The starting design, a 76-residue minibinder, lay with its second and third helices against a site-specific integrase from Thermus. The structures and binding effects described here were calculated, and none was measured.

Target sequence: MNPTPDPHAELFARFRRYLEMEEGRSPRTAREYLMDAALFSRWFRERHGRPPRWEEVGSQHVRAFLASLQAGPARMGRVLASLRKLFRYLAEVEGLPILKDPTEGVN

Starting design: EEEIEEIVEEAVETFIKENEEAIKEAIKKAGGDSKKLIDLMTAPMAEYAAPFDNEIGNKLLDKIEKVLLEILKENQ

The two are predicted to dock like this:
């Protein structure tokens, strides 16, 4: 294991607790949101050689990620909804300087 | 159905084996706190499970968490 603290590790844990405790989501639902967030982070790392800095994510990254899934409309819609939840959480709860929601206007 | 469970069991064993050092570090940091252990392992678990479909991924995360809690209990 890499012992270096991973900022995403602490962030994902807080997001999970928020979903479960503040929104009352089931553990199953919270896991699905986390898996979608992790899938995006993994895609970003593979494409750009580093994990995403969330405030630097633009709609072009979200569109490219969704295209990479090669998924049907239903799954793409659910994954997009997961990302909308993530970025809303990052902006409104974590207070990250997200100037424009990167999922806004994405289909 | 039983084949899905075998896939999940093998994937769980693989996660534990491949992340043995990370798990030892997380248990040490958790200091007996099961919630903290799960928090520390949430990102690596989610990253591991993400490529699977949602049903299998959910089963993986559920089982991995149970195994981690058993390991924590054994180390107390």
């Amino acid at each position: 294991m890499n012992p270096t603290p991973d900022p995403h590790a602490e962030l994902f844990a807080r997001f999970r607790r928020y979903l479960e405790m503040e929104e009352g989501r089931s553990p199953r639902t919270a896991r699905e949101y986390l898996m979608d967030a992790a899938l995006f982070s993994r895609w970003f790392r593979e494409r750009h050689g580093r994990p995403p800095r969330w405030e630097e994510v633009g709609s072009q990254h979200v569109r490219a990620f969704l295209a990479s899934l090669q998924a049907g409309p239903a799954r793409m819609g659910r994954v997009l909804a997961s990302l909308r939840k993530l970025f809303r959480y990052l902006a409104e709860v974590e207070g990250l300087p997200i100037l424009k929601d990167p999922t806004e206007g994405v289909n | 159905e039983e084949e899905i469970e075998e896939i999940v069991e093998e994937a769980v064993e693989t996660f534990i084996k491949e992340n043995e050092e990370a798990i030892k570090e997380a248990i040490k940091k958790a200091g007996g706190d099961s919630k903290k252990l799960i928090d520390l392992m949430t990102a690596p678990m989610a990253e591991y499970a993400a490529p699977f479909d949602n049903e299998i991924g959910n089963k993986l995360l559920d089982k991995i968490e149970k195994v981690l809690l058993e390991i924590l209990k054994e180390n107390q």

On binder helix 2, T42, A43, A46, A49 and A50 covered a largely nonpolar target patch formed by A9, F12, A13, L34, M35, A38 and L39, while D39 paired with target R17. On helix 3, L61 rested against target R31 and M35, N58 hydrogen-bonded to target R28 and E32, and D62 and E65 formed salt bridges with target arginines. Each step tested a binder replacement against the parent sequence, the best design up to that point.

The first step, A50Y, sent computed binding sharply down. The alanine had nestled against target M35, A38 and L39, whereas the tyrosine variant could not be placed reliably. The ring was probably too large for this spot.

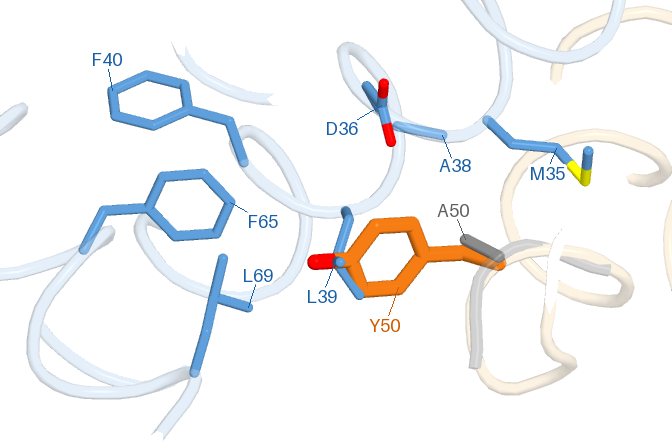
A50Y overlaid on the parent's pose near target M35, A38 and L39, with the old side chain gray, the new one orange and target residues blue. These views use one predicted model apiece and draw its polar contacts as dashes; a bond that most other predictions lack is treated as absent in the text.

P51R left computed binding about level. This loop proline had only grazed target L39 and R42. The arginine lay against R42, bringing positive charges together, and contacts shifted elsewhere with no net benefit.

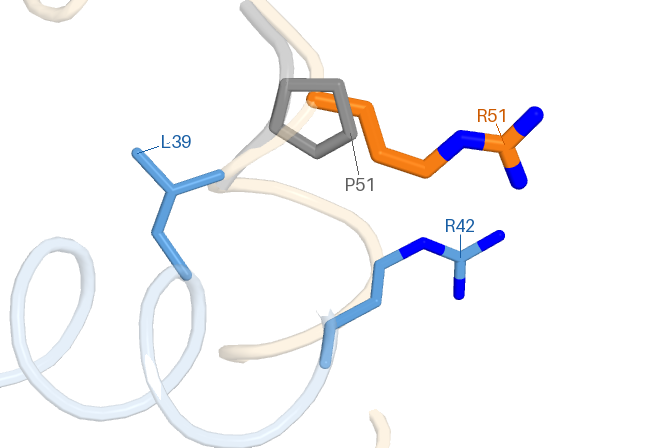
P51R beside target L39 and R42.

With N58Y, the modelled interface deteriorated severely. The asparagine had leaned on target R28 and R31 and hydrogen-bonded to the R28 backbone and to E32. No dependable pose emerged for tyrosine, suggesting that a compact amide suited this polar site better.

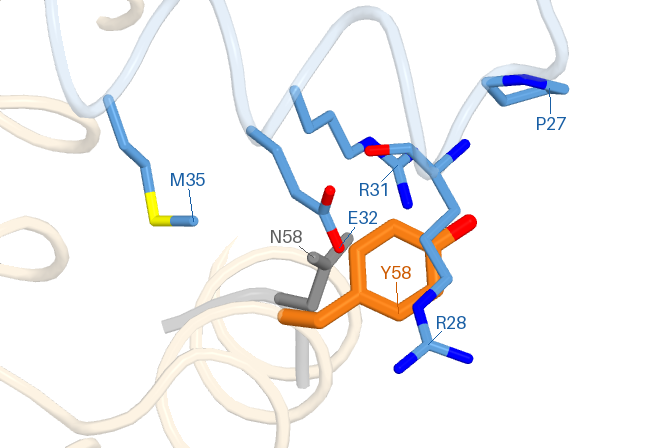
N58Y among target R28, R31, E32 and M35.

T42K also drove computed binding far down. Threonine had sat against target F12, A13 and L34; lysine made no lasting contact, and the binder adopted a different pose. A long, charged side chain was presumably hard to accommodate on this nonpolar surface.

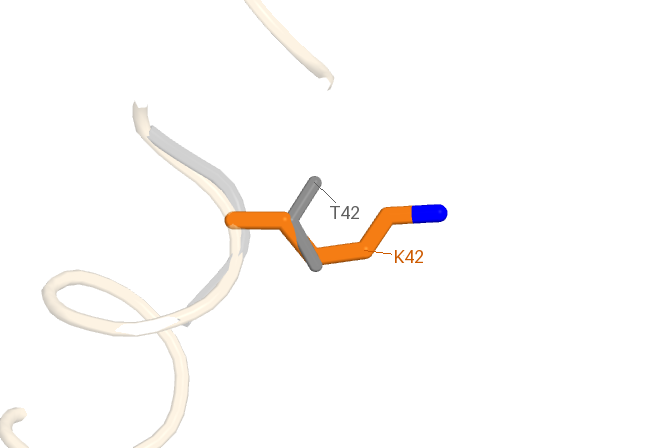
T42K with the old binder superimposed on the new pose, where no target residue is near enough to be drawn.

A43Y improved the modelled interface. Alanine had reached only target A9 and F12. Tyrosine kept both, extended to H8, A38 and S41, and hydrogen-bonded to S41, although binder T42 lost touch with target A13. The ring appeared to fill available space while its hydroxyl found a polar partner. This variant became the parent sequence.

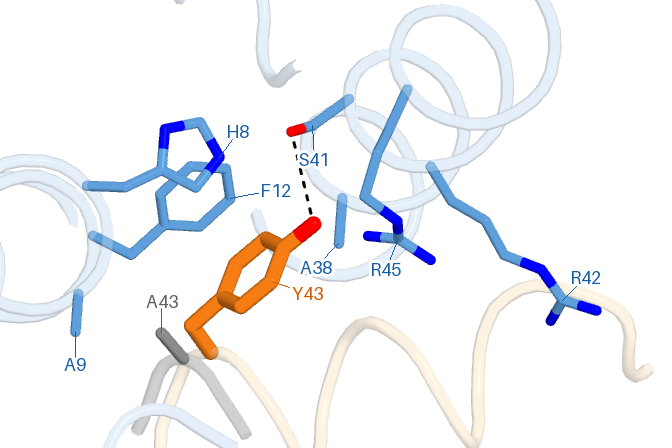
A43Y with target H8, A9, F12, A38 and S41.

Computed binding went down with N58E. Glutamate formed salt bridges with target R28 and R31 but gave up asparagine's hydrogen bonds to the R28 backbone and E32. Unlike an amide, a carboxylate cannot donate hydrogen bonds, and the new charge pairs apparently did not make up for the loss.

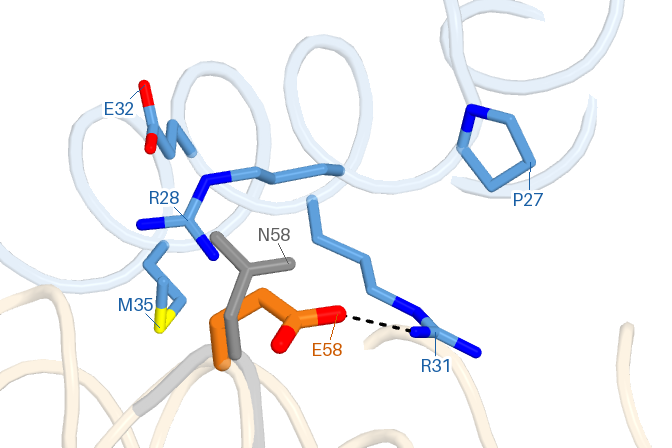
N58E near target R28, R31 and E32.

P51N made no appreciable difference to the modelled interface. Where proline had brushed target L39, R42 and R75, asparagine hydrogen-bonded to R42, and binder E47 gained a backbone hydrogen bond with the same arginine. Such bonds at the rim may gain little over bonds to water.

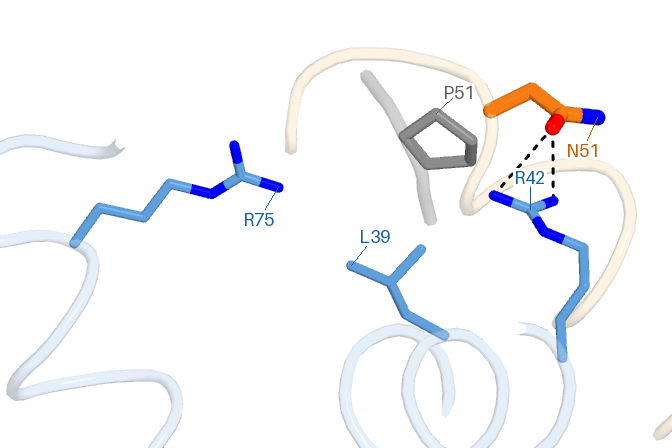
P51N beside target L39, R42 and R75.

After E55G, computed binding was essentially unchanged. Glutamate and glycine alike made only glancing contact with target R28, so this helix 3 side chain seemed to contribute little.

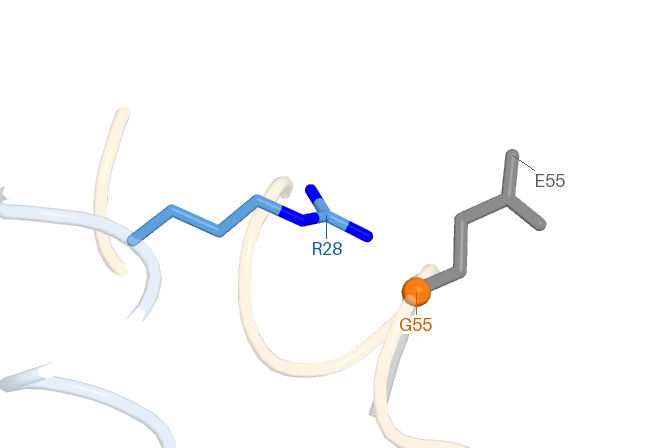
E55G next to target R28.

K29N likewise had no clear effect on computed binding. The lysine, on helix 1, had just skimmed target P3 and P5, and asparagine held no persistent contact. There was apparently little to lose here.

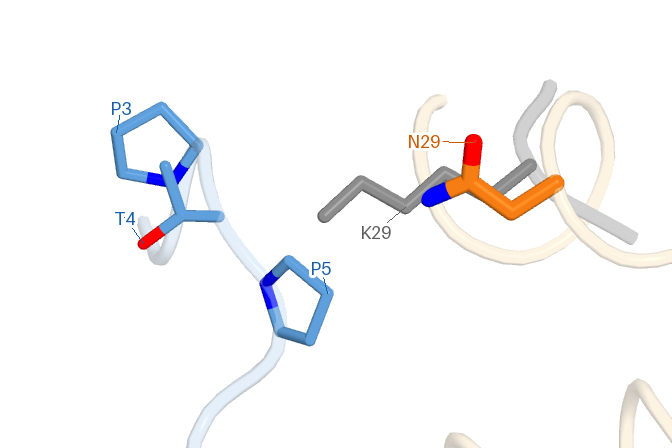
K29N near target P3, T4 and P5.

The modelled interface deteriorated with D39N. Aspartate had touched target A13 and formed a salt bridge with R17; asparagine merely rested against R17. Although binder N58 gained a hydrogen bond to target R31, the decline with so similar a shape pointed to the value of the negative charge.

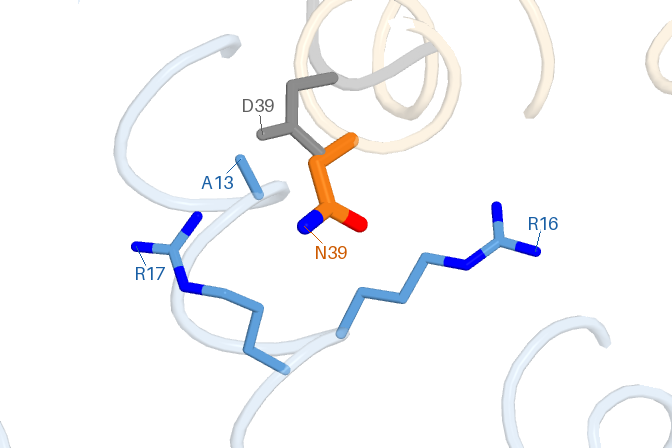
D39N with target A13, R16 and R17.

N58Y, now tested in the parent sequence containing Y43, lowered computed binding. This time tyrosine settled against target R28, E32 and M35 and kept a hydrogen bond to E32. However, it lost contact with R31 and, like glutamate, lacked the bond to the R28 backbone, which may explain why both fell short.

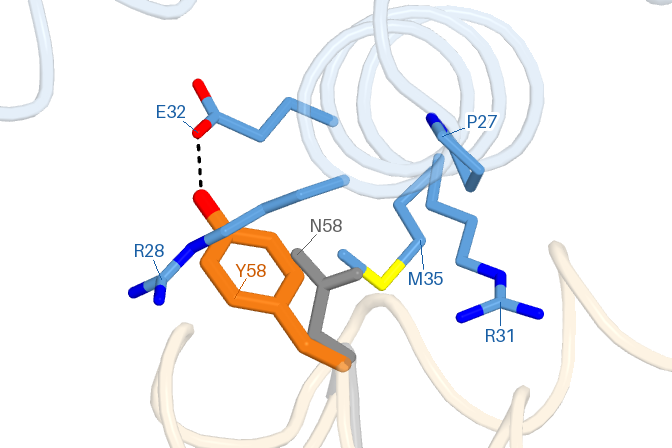
N58Y in the Y43 background, among target R28, R31, E32 and M35.

The modelled interface held steady with K29T. Threonine, like asparagine before it, dropped the faint contact with target P3 and P5, again suggesting a position outside the working interface.

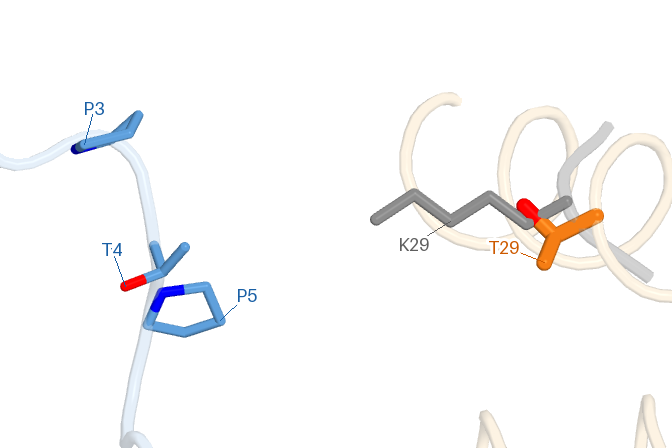
K29T near target P3, T4 and P5.

E65D brought computed binding steeply down. Both glutamate and aspartate formed a salt bridge with target R31, so the contacts did not explain the drop. The shorter side chain or aspartate's weaker tendency to form helices might have contributed.

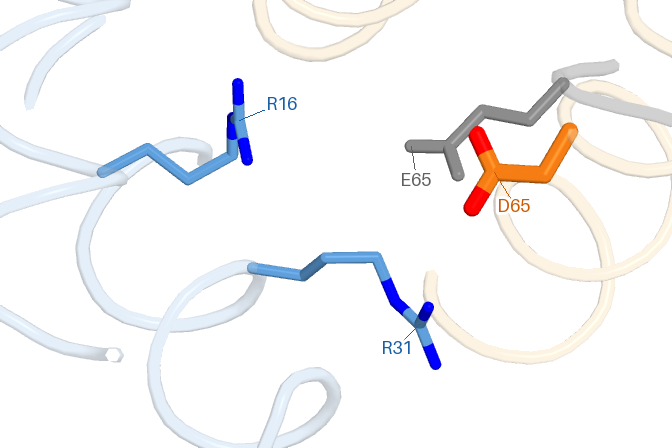
E65D beside target R16 and R31.

Computed binding went up with L61F. Phenylalanine preserved leucine's contacts with target R31 and M35 and also reached L34. Binder A46 and N58 came into contact with target M35, and N58 hydrogen-bonded to R31, while binder E65 lost its salt bridge to that arginine. The broader ring probably filled out the nonpolar core. L61F was carried forward alongside A43Y as the new parent sequence.

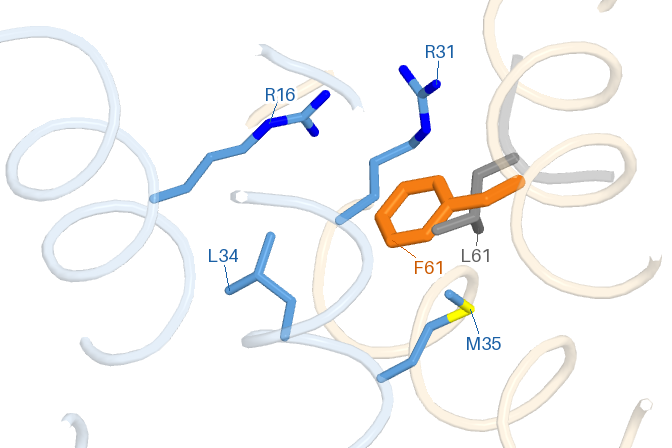
L61F with target R16, R31, L34 and M35.

A50K caused a large deterioration in the modelled interface. In this parent, alanine touched target M35 and L39 and made a backbone hydrogen bond with R75. Lysine gained a salt bridge to target D36 but lost that bond and placed its charge near R75. Elsewhere, binder T42 left target F12 and binder N58 lost its bond to the R28 backbone, as though the longer side chain had unseated the helices.

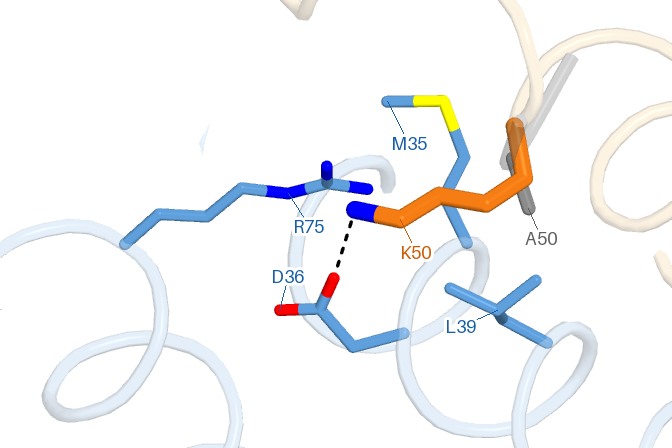
A50K among target M35, D36, L39 and R75.

With A50I, computed binding again went far down. Isoleucine touched target A38, L39 and R42, but lost M35 and the R75 hydrogen bond. Binder T42 and N58 lost the same holds on target F12 and the R28 backbone as with lysine. Since aromatic, charged and aliphatic replacements all fared badly, size was the likely constraint.

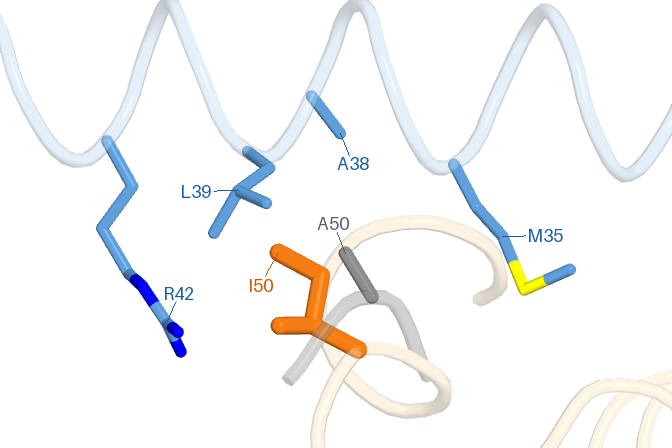
A50I among target M35, A38, L39 and R42.

The best design overall was A43Y+L61F. Its computed binding was far above that of the starting design, and its interface was predicted with confidence.

Final design: EEEIEEIVEEAVETFIKENEEAIKEAIKKAGGDSKKLIDLMTYPMAEYAAPFDNEIGNKLFDKIEKVLLEILKENQ

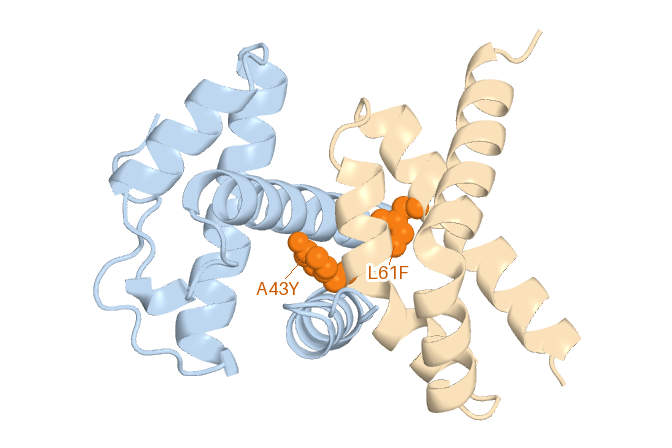
The final complex, with the target pale blue, the binder pale orange and the side chains changed by A43Y+L61F as orange spheres.

For this target, the predictions favored aromatic side chains where there seemed to be room: tyrosine at binder position 43, against target H8, F12, A38 and S41, and phenylalanine at 61, against target R31, L34 and M35. They favored small residues at the close approaches, with alanine at 50 over target M35 and L39 and threonine at 42 over target F12 and L34. Binder A46, A49 and D62 also lined the interface but were not varied.

Around this core, the preferred polar residues were aspartate at 39 for target R17, asparagine at 58 for the target R28 backbone and E32, and glutamate at 65, which paired with target R16 in the final model. Binder positions 29, 51 and 55 tolerated the replacements tried without predicted gain. The changes to avoid, by these predictions, were enlarging position 50, placing lysine at 42, neutralizing D39, shortening E65, and trading the N58 amide for a ring or a negative charge, even where a new salt bridge resulted.